The target is a protein from Actinomycetes that carries the HNH endonuclease signature motif, and the sequence used may be one domain of it. Its binding site is a set of largely hydrophobic strands with charged residues at the margins, next to the end of a helix.

Target sequence: MAKTQLQRKQGLKPGGPIKPKPPTEMQREDREAFEAGKRAIWARAGGYCEFMEEKETRYLVSDAGDRFPVFGFVRCRNEPNDAHHIIRQSQGHDHAPENLLAVCRYHHQWIHDNIAEARKLGYLSSAKRGDL

Starting 92-residue minibinder: SEEILEKVRKGLRKFLRRISEEEISLSESVIDDFVEDEVEEFGRNLSEDVTSVSFEEYEEEDEEGRSRSHSFYLVINGKRLNPKGMASIRLN

Modelled complex:
């Protein structure tokens, strides 16, 4: 991986053709893997965001007769807009469907705004500190 | 698989028995009914690609002691997300 050219590329001149820089083989392979991962998770999601909202779903009744609500998780009904990576790692290139979630824009933003809770719920991996 | 379901059954029962000992008194029939219902629902939605399960438990206070909960989360294939089978009991 060596930079072999040091000249800046000129922008478009009037009347001149534009040749976009082609992606490298690694970039192309990365895009293809991500697109395949997205197709898989959109099929898995079935048209709905994969975020699970915490809602009261049950009760427990104590021996004293008191009722205690139990919260479970209910699937978000929004259409998914974004593919979210659970393991973000500095590389960020694991596009396996197991590492992806199809989420609506609202819940994708929620995950990034609520990192500690998202980790607790499994939407982000626990940071594994690698060697320094 | 039936091994995964049995792990979830045992883990959830242990969690509820601890809640019963430490927080609110629950009869064994209440515990058994809850566990059976949750495991049955989890089993109906269990994907064949699930190869491992483990558990995490948390106690949380969302306000200045006004709301307290105990939560039981499944960690499936190394991920904490489990859209089914997680339970959070509010004790306020």
């Amino acid at each position: 991986m060596a930079k072999t050219q040091l000249q800046r590329k000129q922008g478009l001149k009037p009347g001149g053709p534009i040749k976009p820089k082609p992606p490298t083989e690694m970039q192309r392979e990365d895009r293809e893997a991500f697109e395949a991962g997205k197709r898989a998770i959109w099929a898995r999601a079935g048209g709905y965001c994969e975020f699970m909202e915490e809602k009261e779903t049950r009760y427990l009744v104590s021996d004293a007769g008191d009722r205690f609500p139990v919260f479970g998780f209910v699937r978000c009904r929004n259409e998914p807009n974004d593919a979210h990576h659970i393991i973000r790692q500095s590389q960020g290139h694991d596009h396996a469907p197991e590492n992806l979630l199809a989420v609506c824009r609202y819940h994708h933003q929620w995950i990034h705004d609520n990192i500690a809770e998202a980790r607790k719920l499994g939407y982000l991996s626990s940071a594994k500190r690698g060697d320094l | 698989s039936e091994e995964i379901l049995e792990k979830v059954r045992k883990g959830l029962r242990k969690f509820l028995r601890r809640i019963s000992e430490e927080e609110i008194s629950l009869s064994e029939s209440v515990i058994d009914d809850f566990v059976e219902d949750e495991v049955e629902e989890f089993g109906r939605n269990l994907s064949e690609d699930v190869t491992s399960v483990s558990f995490e438990e948390y106690e949380e206070e969302d306000e200045e002691g006004r709301s307290r909960s105990h939560s039981f989360y499944l960690v499936i294939n190394g991920k904490r997300l489990n859209p089914k089978g997680m339970a959070s009991i509010r004790l306020n």

All structures and statements about binding here come from calculation, not experiment.

In the starting model, binder S88 and R90 form backbone hydrogen bonds with target F71 and P69, pairing strand with strand. The binder loop from I24 to S27 meets target L60, D63 and F68, while F34 of the binder's second helix rests on target R58, L60 and V70. Each mutant is built on, and compared with, the best design so far, called the template. All swaps are in the binder.

The first mutant is V30Y+A87G+S88M. Helix residue V30 grazes target L60 and V61, strand residue A87 grazes target V70 and F71, and S88 pairs with F71. Predicted affinity falls. Y30 hydrogen-bonds to the target backbone at Y59 and V61, and M88 lies against target F73, but the binder shifts: R90 takes over the pairing with F71, and I89 leaves target L60. The altered strand register may cost more than the new contacts return.

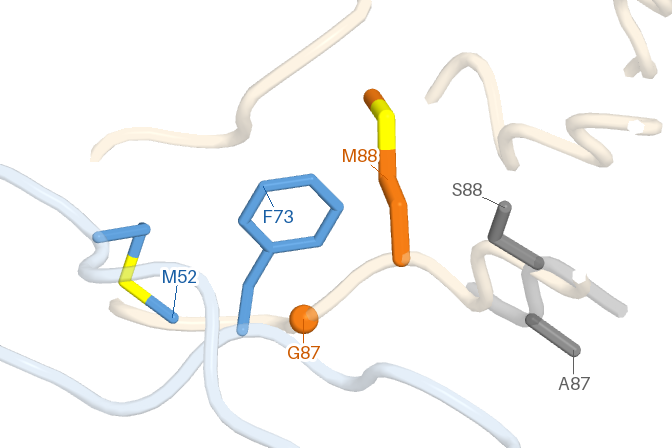
S88M and A87G near target M52 and F73, with the old binder overlaid on the new pose, old side chains gray, new ones orange and target residues blue. In every panel, a dashed line is a polar contact in that particular model; only those that persist from model to model count as bonds in the text.

In R18K+E38K+K79I, R18 of the first helix has no lasting target contact, E38 of the second forms a salt bridge with target R58, and loop residue K79 hydrogen-bonds to the backbone of target E98. The calculation disfavors this mutant. K38 makes no stable contact and I79 only brushes E98, although binder D37 now bridges to R58. A positive charge beside the arginine is a plausible cause, but it is not tested alone.

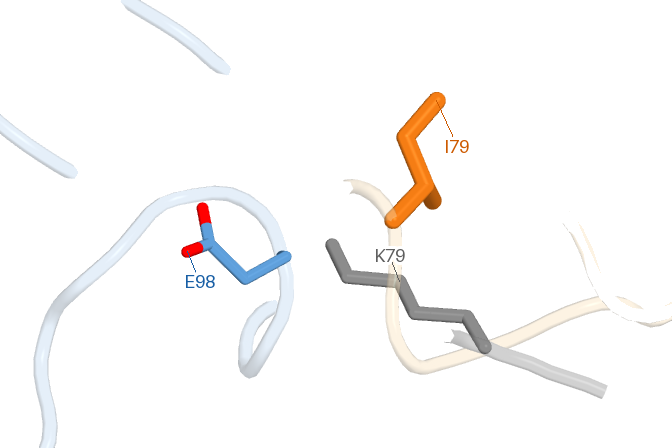
K79I beside target E98, with the old binder overlaid on the new pose.

S88N alters only the strand residue paired with target F71. Predicted affinity is essentially unchanged. N88 keeps the pairing, hydrogen-bonds to target E54 and touches F73, while binder R90 stops packing against target P69. The backbone bond probably matters more here than the extra side-chain contacts.

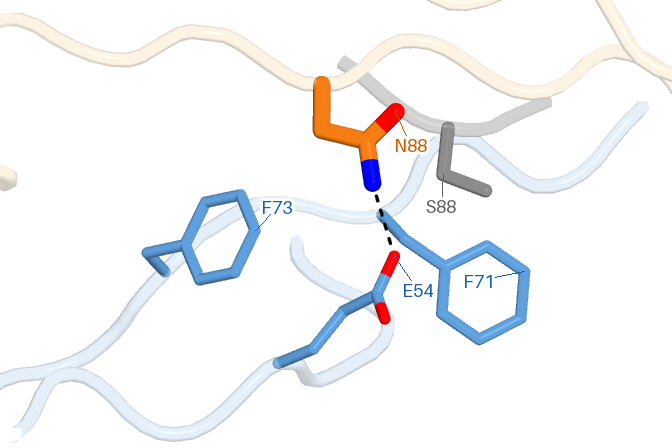
S88N with target E54, F71 and F73.

L26R+R80D+P83N changes three loop residues. L26 rests on target L60, R80 touches target G122 and hydrogen-bonds to S126, and P83 sits against target M52. Predicted affinity falls sharply, and the model can no longer place the binder reliably. Putting charged or polar groups at two hydrophobic contacts could be responsible, as could the charge reversal.

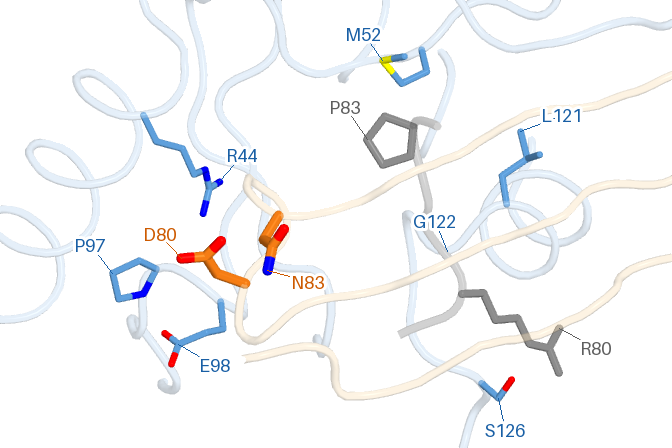
R80D and P83N, overlaid on the template's pose, near target M52, L121, G122 and S126.

E60S removes a glutamate in the binder's first strand that bridges to target K120 but also lies near the like-charged target E117. The swap is predicted to be harmless, with no gain, and the template stays. S60 has no persistent target contact, so the lost attraction and the relieved repulsion may roughly cancel.

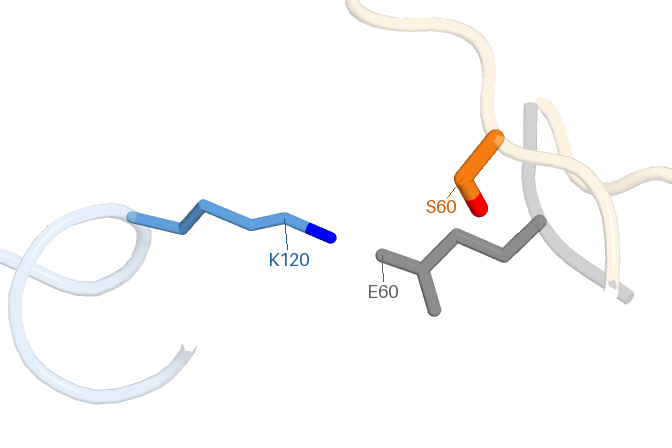
E60S beside target K120.

D37E lengthens an acidic helix residue that only skims target R58. The calculation is indifferent to it. E37 lies against R58 and forms a salt bridge, while binder Y73 loses target L121 and binder M86 loses target F73. With binder E38 and E41 already serving that arginine, another acid may add little.

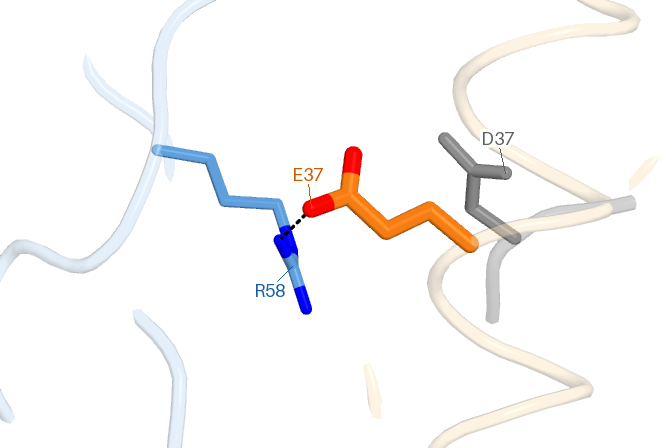
D37E beside target R58.

R80Q replaces the loop arginine that contacts target G122 and S126. Predicted affinity holds about level. Q80 makes only glancing contact with target R119, K120 and G122, which suggests that the arginine's hydrogen bond is dispensable.

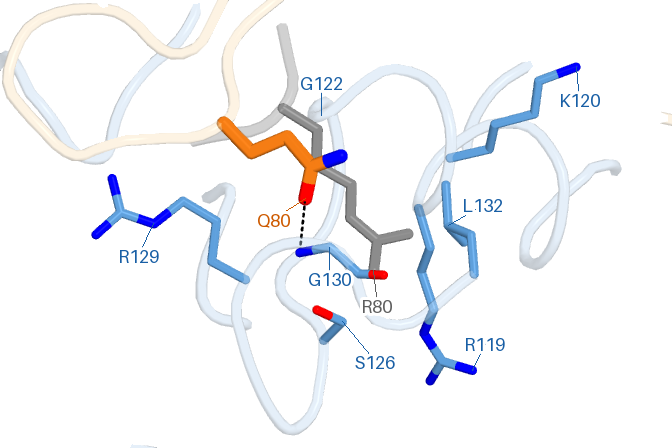
R80Q near target R119, K120, G122 and S126.

E38L exchanges a helix glutamate, packed against and salt-bridged to target R58, for a nonpolar residue. Predicted affinity rises, and this mutant becomes the template. L38 still lies against R58, binder D37 takes up a salt bridge to it, and binder N82 gains a hydrogen bond to the backbone of target K120, although binder Y73 gives up its packing. Leucine probably suits the aliphatic stem of the arginine, leaving the charged tip to neighboring acids. The D37 bridge alone seems insufficient, since it also appears with E60S.

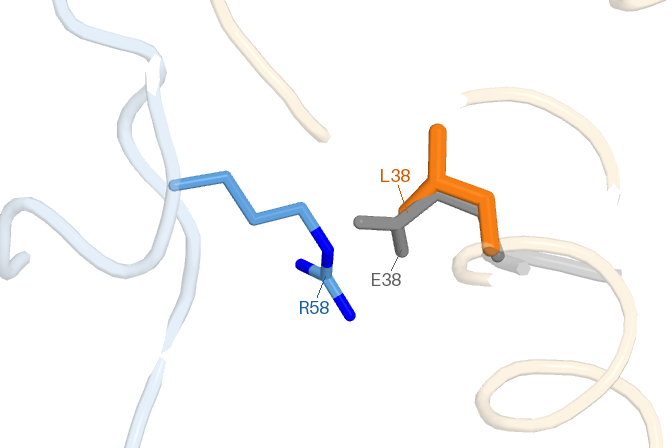
E38L beside target R58.

In H70L+K79I+M86K, neither binder H70, in the second strand, nor K79 now holds a regular target contact, while strand residue M86 rests on target F73 and L121. The calculation favors the combination, and all three swaps join E38L in the template. L70 and I79 stay clear of the target, and K86 keeps the F73 contact, presumably through its methylene chain. Binder N82 adds a hydrogen bond to the backbone of target L121, while binder E60 loses its bridge to target K120. The loop around N82 may be better seated, but no single swap can be credited.

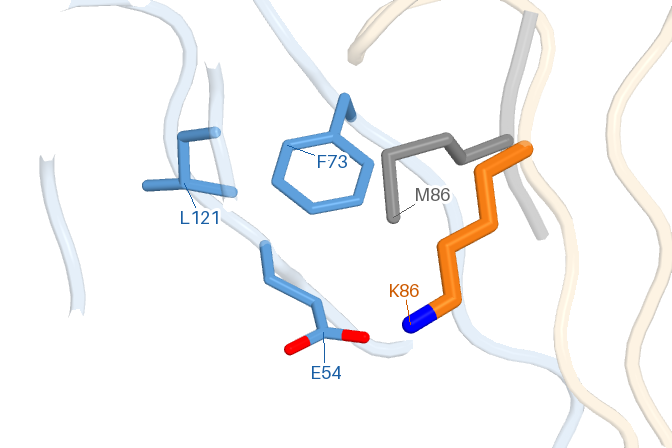
M86K with target E54, F73 and L121.

A87I enlarges a strand residue that lightly touches target F71. Predicted affinity decreases. I87 packs against target V70, but binder N82 loses its bond to target L121. The branched side chain may nudge the preceding loop out of place. Glycine here also belongs to a disfavored mutant, so alanine may be about the size that fits.

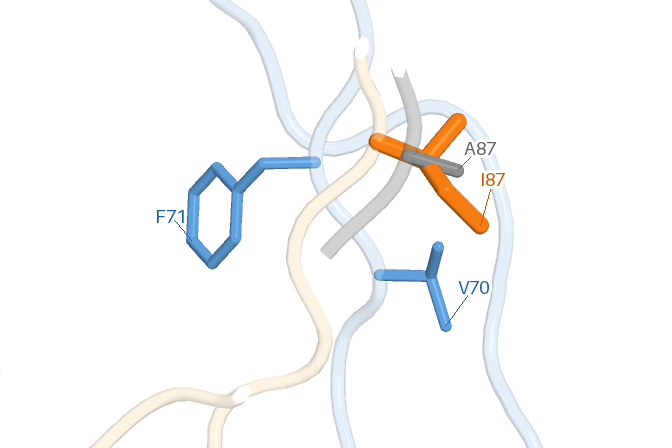
A87I with target V70 and F71.

L16K+K84I+L91R alters helix residue L16, which grazes target L60, loop residue K84, which lies on target M52, and L91, which brushes target F68 near the binder's C terminus. The combination is predicted to be very harmful, and no dependable binding mode emerges. The leucines make little target contact, so charges in their place might instead disturb the binder's own packing, though K84I could also contribute.

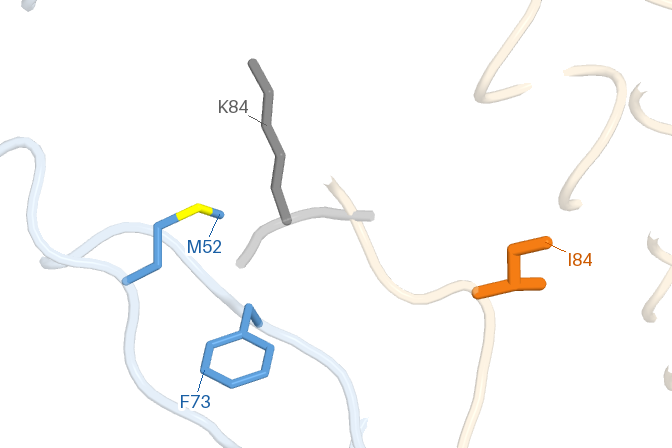
K84I, overlaid on the template's pose, near target M52 and F73.

In E41K+N82H+K84L, helix residue E41 bridges to target R58, N82 bonds to the backbone of target K120 and L121, and K84 touches target M52. Predicted affinity falls. K41 puts a positive charge near R58, and binder L38 loses its hold on that arginine. H82 trades the backbone bonds for packing on target L101 and Y123, and L84 only skims target M52 and F73. Both the repulsion and the lost hydrogen bonds are likely costs.

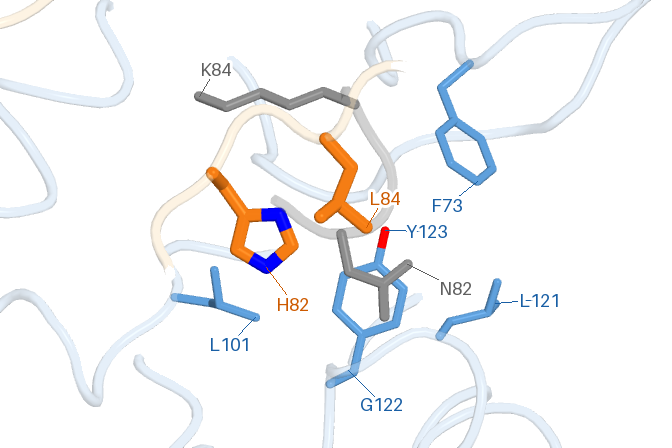
N82H and K84L near target F73, L101, L121 and Y123, with the old binder overlaid on the new pose.

D37E+L38F+K86M changes the salt-bridging D37 and the packing L38, both at target R58, and restores methionine where K86 meets target F73. The calculation strongly disfavors it. M86 still contacts F73, but E37 and F38 scarcely reach R58, and binder N82 loses its bond to target K120. Since D37E is neutral on the earlier template, the bulky phenylalanine is a reasonable suspect, although undoing M86K may also matter.

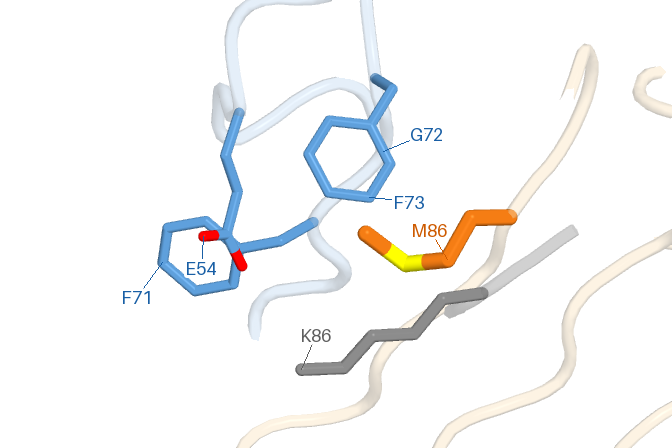
K86M with target E54, F71, G72 and F73.

Y73K replaces a tyrosine in the binder's second strand that by now only brushes target K120. The swap is predicted to be harmful. The new lysine makes equally slight contact, yet binder N82 loses its backbone bonds to the target and binder L26 leaves target L60. The ring may support the binder's shape, and a lysine near target K120 may also be repelled.

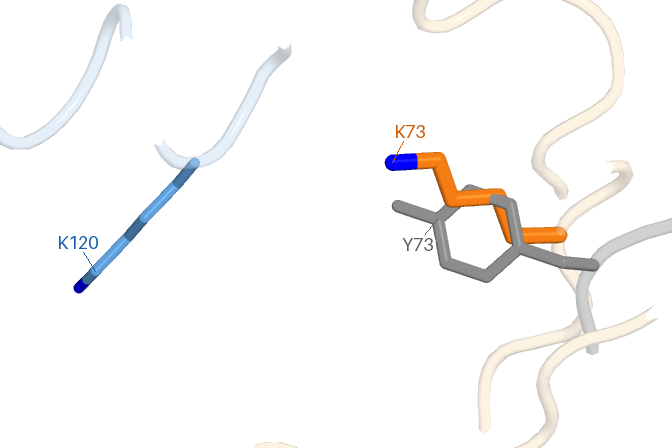
Y73K beside target K120.

In S25M+L26Q+K86F, loop residue S25 hydrogen-bonds to target D63 through backbone and side chain, L26 rests on target L60, and K86 touches target F73. Predicted affinity decreases steeply, leaving no trustworthy model of the complex. Methionine lacks the serine hydroxyl, and glutamine is a poor partner for leucine. Both mutants that make position 26 polar lose their pose, which suggests a hydrophobic requirement, though each carries other swaps.

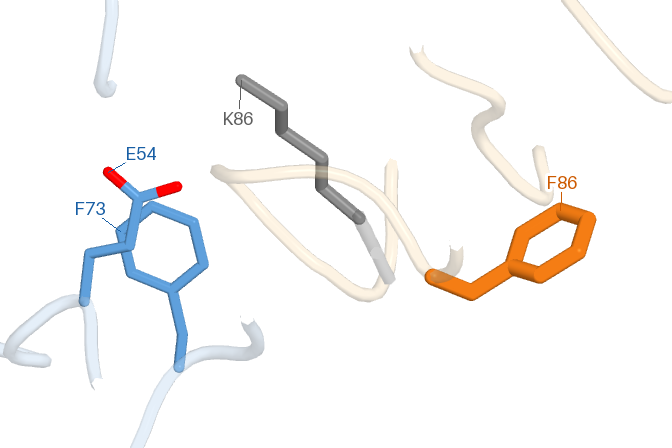
K86F, overlaid on the template's pose, near target E54 and F73.

S27R+P83I+K84Y alters three loop residues. S27 makes a backbone hydrogen bond to target D63, P83 nestles against target M52, F73 and Y123, and K84 also touches M52. This mutant is disfavored by the calculation. R27 retains the bond, but I83 packs on target F73 and L121 instead, and Y84 finds no lasting partner. Losing the M52 contacts, perhaps along with the proline's rigidity, is the likeliest explanation.

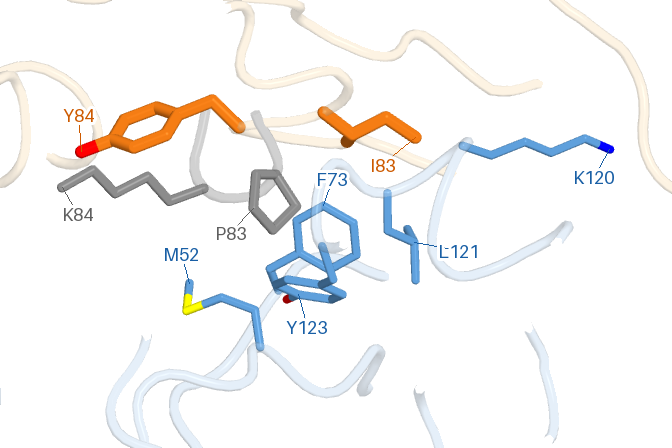
P83I and K84Y with target M52, F73, K120, L121 and Y123.

The best design overall is E38L+H70L+K79I+M86K, with a confidently modelled interface and a predicted affinity far above that of the start.

Final sequence: SEEILEKVRKGLRKFLRRISEEEISLSESVIDDFVEDLVEEFGRNLSEDVTSVSFEEYEEEDEEGRSRSLSFYLVINGIRLNPKGKASIRLN

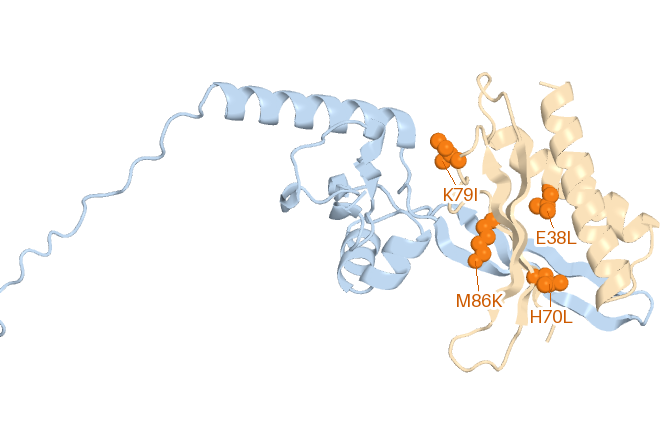
The final complex, with the target pale blue, the binder pale orange and the side chains that differ from the start as orange spheres.

The predictions favor a binder that pairs a strand with target P69 and F71 through positions 88 and 90, with alanine at 87 and serine or asparagine at 88. Target L60, F68 and V70 are covered by the hydrophobic binder residues I24, L26, F34 and I89, while S25 and S27 hydrogen-bond to target D63. At target R58, the favored arrangement is leucine at binder position 38, flanked by acids at 37 and 41. Binder N82 supplies an amide to the backbone of target K120 and L121, and P83, K84 and K86 cover target M52, F73 and Y123. Binder E60 and R80 appear dispensable in the starting design.

The calculations argue against extra bulk at binder position 87 and against lysine in place of binder Y73. With less certainty, because the swaps come in groups, they also disfavor positive charge or an aromatic ring facing target R58, polar residues at binder position 26, charges replacing binder L16 and L91, and changes to binder positions 82 to 84.